Mutating a minibinder against F-box/LRR-repeat protein 15

The target is F-box/LRR-repeat protein 15 from rosids: MSGKTADPEWPNWVQLPRDLTAAIFSKLGAIEVLTSVQYVCSSWLQICKDPSMWRTIDMRNFGDLFDIEFDLEKICRGAVDRSNGHLSSINIEYFGNDEILQYIADRSSHLTNLRLANCYSISDQGLIDSIAKFPLLEELELSYCSLSKETLEAVGRSCPLLKSLKLNTTSDPLIECNDDALAIAENMHELRHLQIFGNKLTNSGLEAILNGCPHLRSLDLRHCFNIDLAGNLKKRCLEKIQDLRCPKDSTSDYEFDATLHDGYGFGSDRDDDSIGMYDIEFMSDEDDDNEFSDPHFDEYDHDYGDDCW

The starting minibinder is: MRRRRRRFRRAMARIAEAVLDYFPDSFSEEEKEELRRYIRKFQKMNEDEFREIASFFMARVYRQYEKRR

A model of the two together, with the target as the first chain:
């Protein structure tokens, strides 16, 4: 179908060199690629099907998808399929559950980076089973996912190459708990970077982490209000840690909403700060009829030539 | 007008934004601000205006790519 009859009165985006086009597309997330970019023309569809495009899958919503109705699990499975087993990094927000995590685990044995944020449907057992299939994992983020110390212990046993952990939660200054800190200290000895925002650990837990993670270079303790970082403990942290963020340091660069509830933690867990899959305004029927909203995501040929211009 | 045009213009807007980031030295800050104003209007532009702006964008990208060779 190279025949288009196109109106090529001007250079069009299809004429960009393939390597440049792929580099530009790599700056986009999976949603934009699979719902919009791949439908522009057949040349771009071929680039979007290249497994090299899918070594990194980013499922974040960049804020421009209001009035859009998408099956994010179907999009994610489609992107994982395109990686052809070479997926190295994946980022999932909100829609993550045990089934999609298992899907990834079955097809992505070389994964080095996994980010799960606000994935309330993932169970401890689901993550434990899946993490066992990522022995090469180097970076893990579990932000606002209610997971236990047993999961952290399994991560340490299953992922011996882990160098970076982000384990972010809402703080609760009325509760002290060193379970996470001990799991990290006892099982993640090669860790170089730790963000443990809002954790309930005490000075004792922090000491355990410093002892158990001798290679730690970066430590973010913001909103860990059960830590009294003073005296010898503070001196030890400053001597060992190159990038230290203390419990009361500024949160202006923190990715999530740090001002939510100011440690009160009660009553508004379903407000706008808790964006979930139940937010009806997030879903819109005026977006496109693309193949990921359509059960026919089989890759049948489309002639996108001149019609797109 | 329909879903196909809306989809295409959304794709082109995202690609145009990515181009501004990929070639940070190819556009002045004033040019970037002006171009972003046009990009925000892609959905509502008539077809002739859209093609003109998209063509300007593409011509600039080709020049920068050829200079780097």
């Amino acid at each position: 179908m190279s025949g288009k009859t196109a109106d090529p009165e001007w250079p069009n985006w299809v004429q960009l060199p393939r390597d440049l086009t792929a580099a530009i597309f790599s700056k986009l997330g999976a949603i934009e690629v699979l719902t919009s970019v791949q439908y522009v023309c057949s040349s771009w569809l071929q680039i979007c099907k290249d497994p090299s495009m899918w070594r990194t899958i980013d499922m974040r919503n960049f804020g421009d998808l209001f009035d859009i109705e998408f099956d994010l699990e179907k999009i994610c499975r489609g992107a994982v399929d395109r990686s052809n087993g070479h997926l190295s990094s994946i980022n999932i927000e909100y829609f993550g559950n045990d089934e999609i995590l298992q899907y990834i685990a079955d097809r992505s044995s070389h994964l080095t980076n996994l980010r799960l944020a606000n994935c309330y449907s993932i169970s401890d057992q689901g993550l434990i089973d899946s993490i066992a299939k990522f022995p090469l994992l180097e970076e893990l983020e579990l932000s606002y996912c209610s997971l236990s110390k047993e999961t952290l212990e399994a991560v340490g046993r299953s992922c011996p190459l882990l160098k970076s952990l982000k384990l972010n939660t809402t703080s609760d200054p009325l509760i002290e708990c060193n379970d996470d800190a001990l799991a990290i200290a006892e099982n993640m000895h090669e860790l170089r970077h730790l963000q443990i925002f809002g954790n309930k650990l005490t000075n004792s837990g922090l000491e355990a982490i410093l002892n158990g993670c001798p290679h730690l270079r970066s430590l973010d303790l913001r909103h860990c209000f059960n830590i009294d970082l003073a005296g010898n403990l503070k001196k030890r942290c400053l001597e060992k840690i190159q990038d230290l963020r203390c419990p009361k340091d500024s949160t202006s660069d923190y990715e999530f909403d740090a001002t939510l509830h100011d440690g009160y933690g009660f009553g508004s867990d379903r407000d706008d700060d808790s964006i979930g899959m139940y937010d009806i305004e997030f879903m819109s029927d005026e977006d496109d009829d693309n193949e990921f909203s359509d059960p026919h995501f089989d890759e049948y040929d489309h002639d996108y030539g001149d019609d797109c211009w | 007008m329909r879903r196909r045009r809306r989809r295409f213009r959304r794709a082109m807007a995202r690609i145009a934004e990515a181009v501004l980031d990929y070639f940070p030295d190819s556009f002045s800050e004033e040019e970037k601000e002006e171009l972003r104003r046009y990009i925000r209007k892609f959905q509502k532009m008539n077809e002739d205006e859209f093609r003109e702006i998209a063509s300007f964008f593409m011509a600039r990208v080709y020049r920068q790519y050829e200079k780097r060779r």

All structures and effects on binding described here come from computational prediction, not from laboratory measurement.

1. Problem: What is the expected affinity change from mutating binder alanine 54 to arginine? Solution: None to speak of, so the starting design remains the reference, the best design so far. This helix 3 position trades target Trp10 for Trp13 as the binder shifts, with no apparent net benefit.

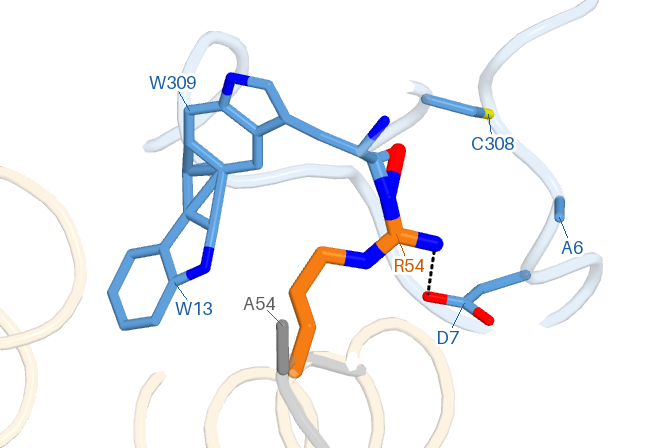
Alanine 54 to arginine near target Trp13 and Trp309, with the old side chain gray, the new one orange and target residues blue. Here and below, any dashes link polar atoms that lie close in one sampled model; a bond that most other predictions lack is treated as absent in the text.

2. Problem: Do arginine 10 to histidine and lysine replacing arginine 14 make the association less stable? Solution: No, it is predicted to become more stable, and this candidate becomes the reference. In helix 1, position 10 exchanges hydrogen bonds to target Thr35 and Ser36 and a salt bridge to Asp287 for a hydrogen bond to Glu32. Lys14 still lies against target Glu32, but the salt bridge moves to Asp64. The pair may suit these acidic partners better, though neither mutation is tested alone.

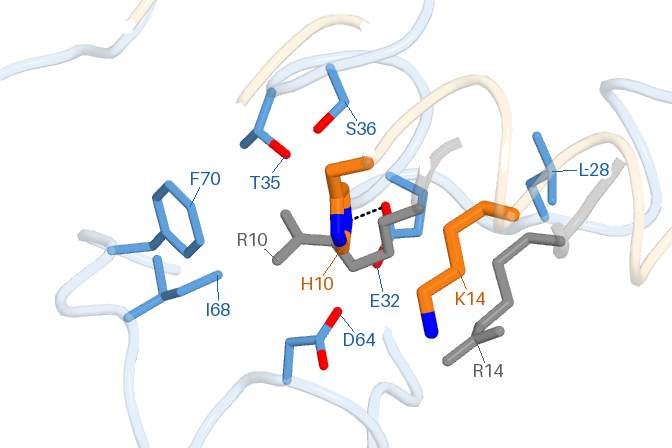
Arginine 10 to histidine and arginine 14 to lysine, with target Glu32, Thr35, Ser36 and Asp64.

3. Problem: Does alanine 11 to proline reduce binding? Solution: Yes, predicted binding falls sharply. Binder Ala11 rests against target Ser36 and Val37, whereas the proline candidate cannot be placed reliably. Proline lacks a backbone amide hydrogen and probably disrupts helix 1.

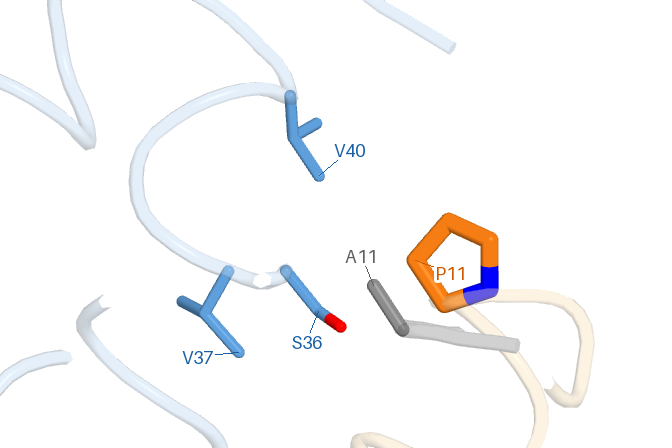
Alanine 11 to proline, overlaid on the earlier pose beside target Ser36, Val37 and Val40.

4. Problem: How is affinity expected to change with glutamate 34 to leucine and leucine 35 to valine? Solution: It decreases. Binder Glu34 only grazes target Met1, and neither new helix 2 residue holds a lasting contact. The binder moves, and its Ala54 leaves target Trp309. The cost may be indirect, perhaps through valine's weaker preference for helices.

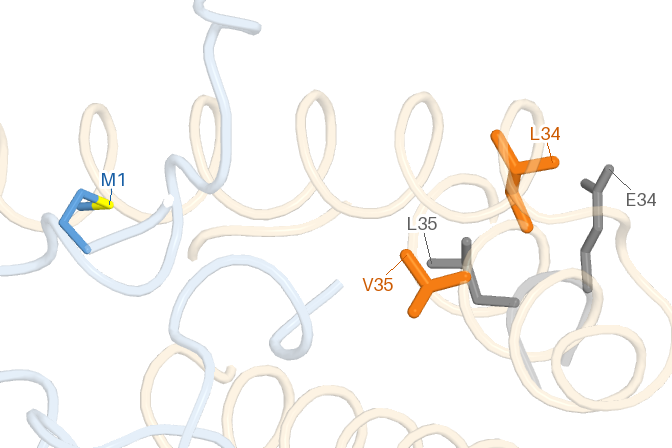
Glutamate 34 to leucine and leucine 35 to valine, with target Met1.

5. Problem: Does alanine 54 to phenylalanine destabilize the association? Solution: No, the modelled association is more stable, and the mutation joins the reference. Position 54 moves from target Trp309 to Trp13, while binder Phe8 also reaches Trp13 and binder Met12 gains target Val40. Arginine reaches the same tryptophan without benefit, suggesting that a nonpolar aromatic ring suits it better.

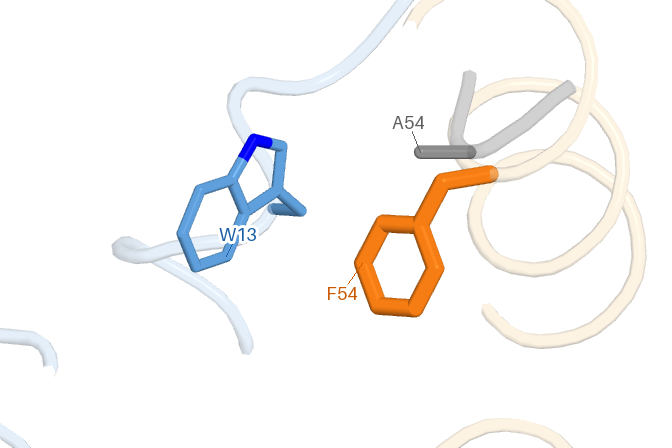
Alanine 54 to phenylalanine beside target Trp13.

6. Problem: Do phenylalanine 8 to glutamine and arginine 51 to leucine reduce binding? Solution: Yes, computed binding weakens. Binder Phe8 nestles against target Trp13, Val40 and Trp309, while glutamine only brushes the last two. Position 51 gives up target Trp309 and merely skims Trp13. Lost packing is a plausible cause, but either mutation could be responsible.

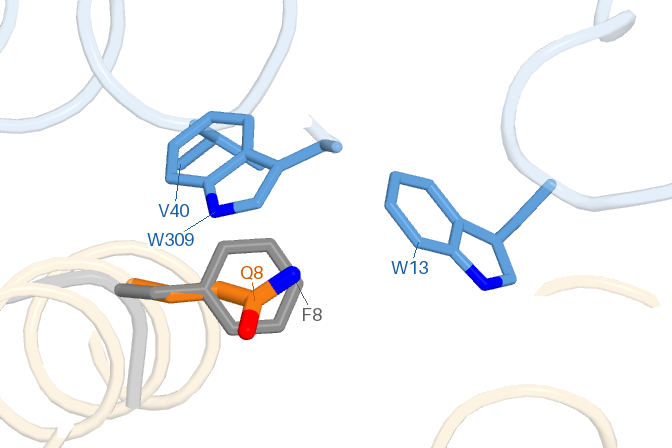
Phenylalanine 8 to glutamine among target Trp13, Val40 and Trp309.

7. Problem: What affinity change is expected from arginine 51 to valine and phenylalanine 54 to histidine? Solution: A decrease. The short Val51 loses arginine's contact with target Trp309. His54 still meets target Trp13, but with a smaller, more polar ring. Both changes may contribute, as may the loss of binder Lys14's salt bridge to target Asp64.

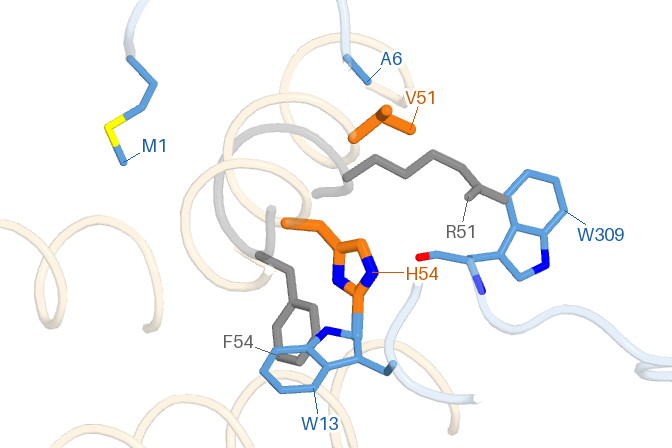
Arginine 51 to valine and phenylalanine 54 to histidine, with target Trp13 and Trp309.

8. Problem: Does valine 19 to isoleucine make the association less stable? Solution: No, predicted stability is about the same, and the reference keeps valine. Either side chain sits against target Ile24 from helix 1, so the extra carbon seems to add little.

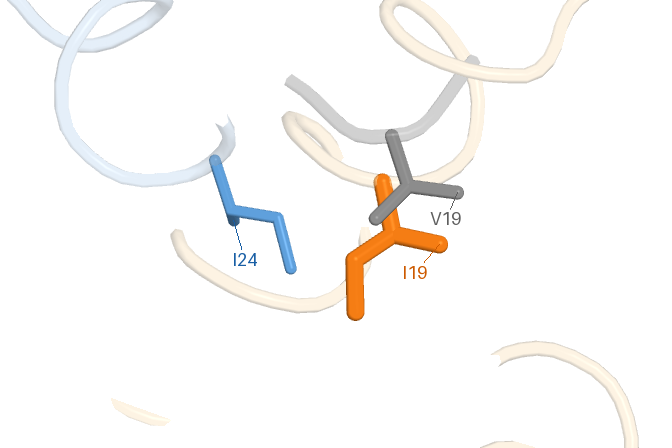
Valine 19 to isoleucine beside target Ile24.

9. Problem: Do arginine 6 to phenylalanine and glutamate 17 to glutamine reduce binding? Solution: No, they increase predicted binding, and both enter the reference. Neither helix 1 position holds a steady target contact before or after, so direct contacts do not explain the gain. The binder does resettle: its Phe23 meets target Ala23 and Ile24, and its Ser55 gains a backbone hydrogen bond to target Asn12, although the salt bridge to target Asp64 disappears.

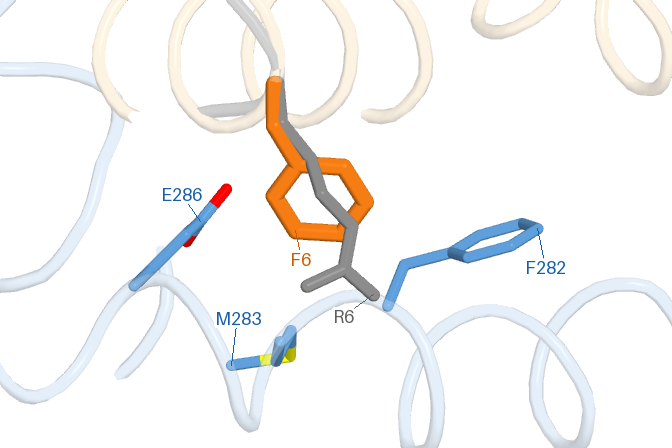
Arginine 6 to phenylalanine, with target Phe282, Met283 and Glu286.

10. Problem: What is the expected affinity change for arginine 4 to glutamate? Solution: A decrease. Binder Arg4 lightly touches target His302, while glutamate finds no stable partner, and binder Phe8 loses target Trp309. The target's tail is rich in acidic residues and may repel the new negative charge.

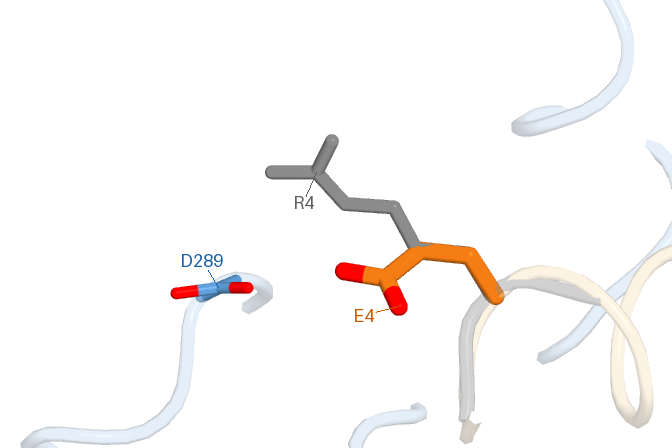
Arginine 4 to glutamate, with target Asp289.

11. Problem: Do arginine 7 to phenylalanine and alanine 11 to isoleucine destabilize the complex? Solution: Yes, it is predicted to be far less stable. Position 7 leaves target Ser36 and Tyr39 for Phe66. Ile11 adds target Val40, but binder His10 loses its hydrogen bond and binder Ile15 loses target Phe25 and Val37. Extra bulk at position 11 may push helix 1 out of place.

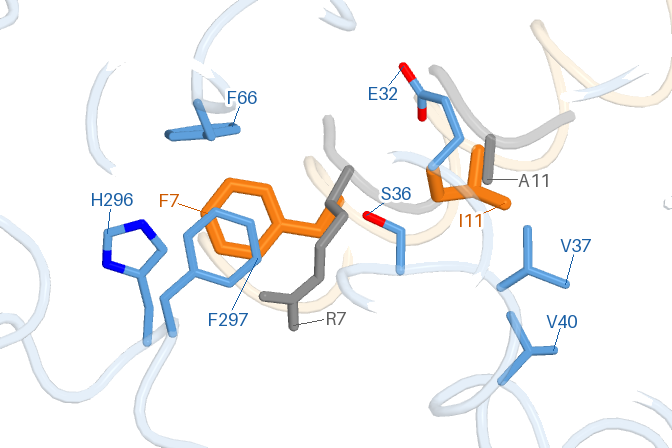
Arginine 7 to phenylalanine and alanine 11 to isoleucine, with target Ser36, Val37, Val40 and Phe66.

12. Problem: Do phenylalanine 8 to leucine and arginine 51 to histidine reduce binding? Solution: Yes, modelled binding drops steeply. Leu8 keeps target Val40 and Trp309 but misses Tyr304. His51 still touches target Trp309 but lacks arginine's hydrogen bond to its backbone. Both replacements may lack the necessary reach.

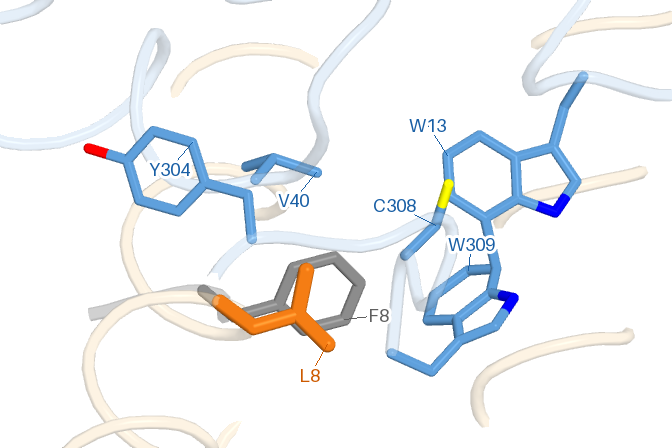
Phenylalanine 8 to leucine among target Val40, Tyr304 and Trp309.

13. Problem: How is affinity expected to respond to alanine 11 to isoleucine and phenylalanine 50 to tyrosine? Solution: With a large decrease. Ile11 adds target Glu32, while binder Arg7 loses target Ser36 and Tyr39, and binder Ile15 again loses target Phe25. Tyr50, in helix 3, just grazes target Trp309. Crowding at position 11 is plausible, but this pair cannot establish it.

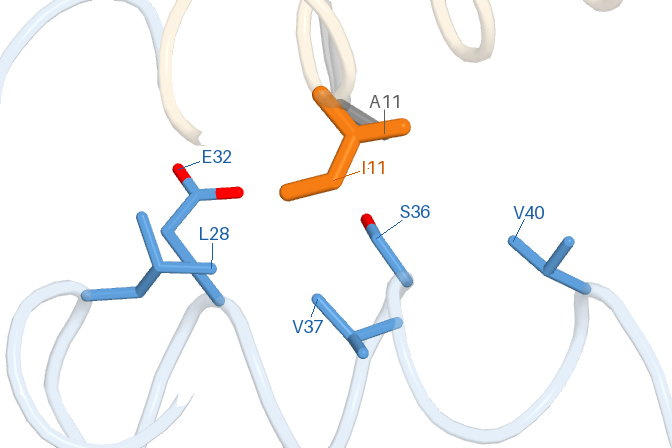
Alanine 11 to isoleucine near target Glu32, Ser36 and Val37.

14. Problem: Does phenylalanine 50 to tyrosine alone make the association less stable? Solution: Yes, computed stability falls greatly, so this mutation could account for the previous result. Binder Phe50 has no regular target partner, whereas tyrosine leans on target Trp309. The binder shifts, losing its contact with target Ala23 and its hydrogen bond to Asn12. The added hydroxyl may disturb the binder's own packing.

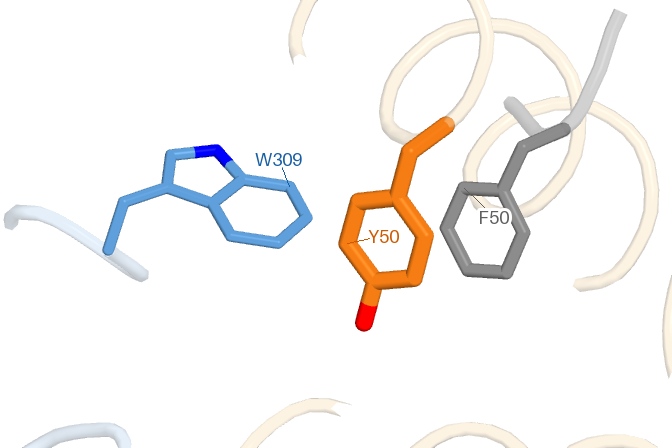
Phenylalanine 50 to tyrosine beside target Trp309.

15. Problem: Do methionine 12 to serine and methionine 58 to histidine reduce binding? Solution: Yes, predicted binding is much weaker. Binder Met12 spans target Trp13, Val40 and Trp44, while serine keeps only Trp13, albeit with a hydrogen bond. His58 retains target Leu16 but loses Trp13. Polar side chains appear to be poor substitutes on this hydrophobic patch.

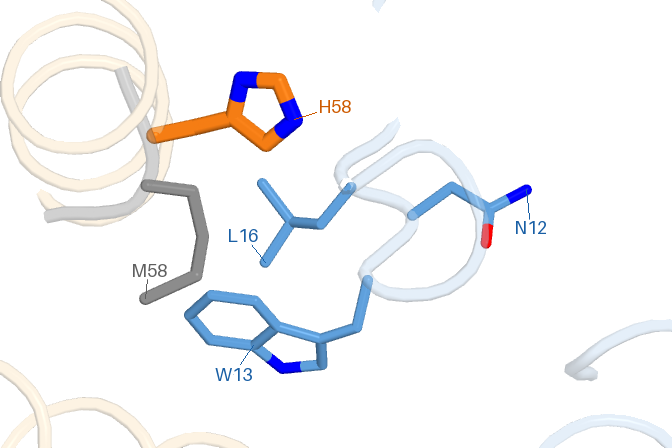
Methionine 58 to histidine near target Asn12, Trp13 and Leu16.

16. Problem: What affinity change is expected from methionine 12 to serine alone? Solution: A large decrease. Ser12 scarcely reaches target Trp13 and loses Val40 and Trp44. This mutation is damaging by itself, probably because it leaves hydrophobic space unfilled, and the separate effect of binder His58 remains unknown.

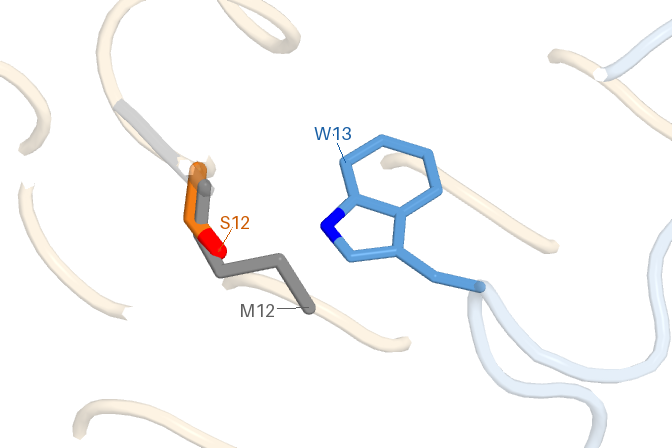
Methionine 12 to serine beside target Trp13.

17. Problem: Do phenylalanine 6 to arginine and alanine 18 to glycine destabilize the association? Solution: Yes, the modelled association is far less stable. Position 6 still has no lasting contact, and position 18 still skims target Ile24, Lys27 and Leu28. However, binder Phe23 and Ser55 lose the contacts gained in candidate 9. Restoring arginine may undo that arrangement, or flexible glycine may loosen helix 1.

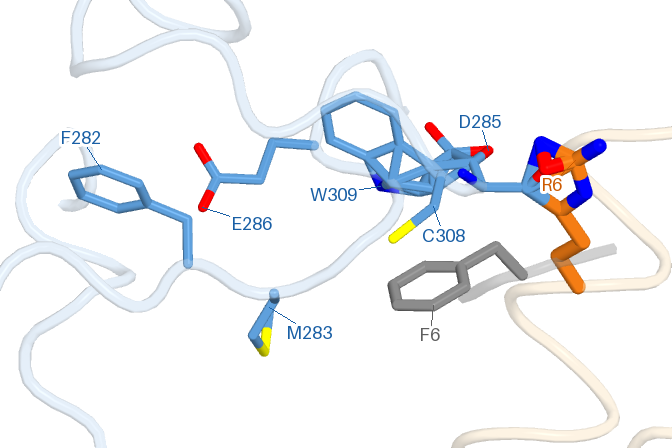
Phenylalanine 6 to arginine, with target Phe282, Met283, Asp285 and Glu286.

The best design is candidate 9, which has a confidently modelled interface and is predicted to bind far better than the start. It carries arginine 6 to phenylalanine, arginine 10 to histidine, arginine 14 to lysine, glutamate 17 to glutamine and alanine 54 to phenylalanine.

Its sequence is: MRRRRFRFRHAMAKIAQAVLDYFPDSFSEEEKEELRRYIRKFQKMNEDEFREIFSFFMARVYRQYEKRR

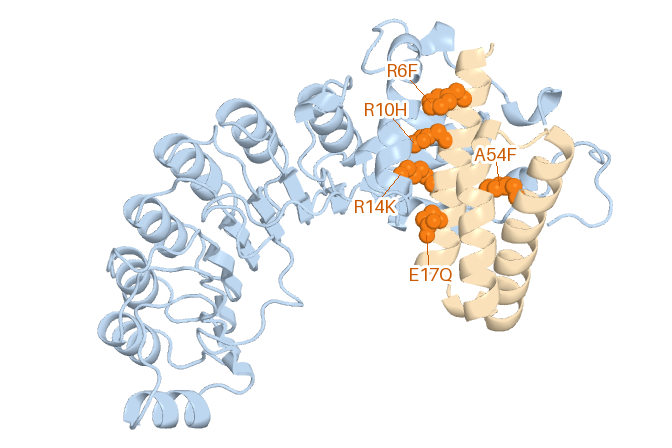
The final complex, with the target pale blue, the binder pale orange and side chains that differ from the start as orange spheres.

The predictions favor a binder that covers the target's hydrophobic surface with helices 1 and 3. That means an aromatic Phe8 against target Val40, Tyr304 and Trp309, a long nonpolar Met12 against target Trp13, Val40 and Trp44, and Phe54 and Met58 against target Trp13. Single mutations support positions 12 and 54 most directly. Binder Ile15, Phe23, Tyr62 and Tyr65 extend the packing, and valine or isoleucine serves at position 19.

Paired mutations suggest keeping binder His10 and Lys14 beside target Glu32, a long Arg51 at target Trp309, and the indirectly acting binder pair Phe6 and Gln17. The predictions also favor keeping binder Ala11, and avoiding proline there, serine at 12, tyrosine at 50 and glutamate at 4. Bulk at 11, smaller side chains at 8 and glycine at 18 look unfavorable too, though each is tried only alongside another mutation.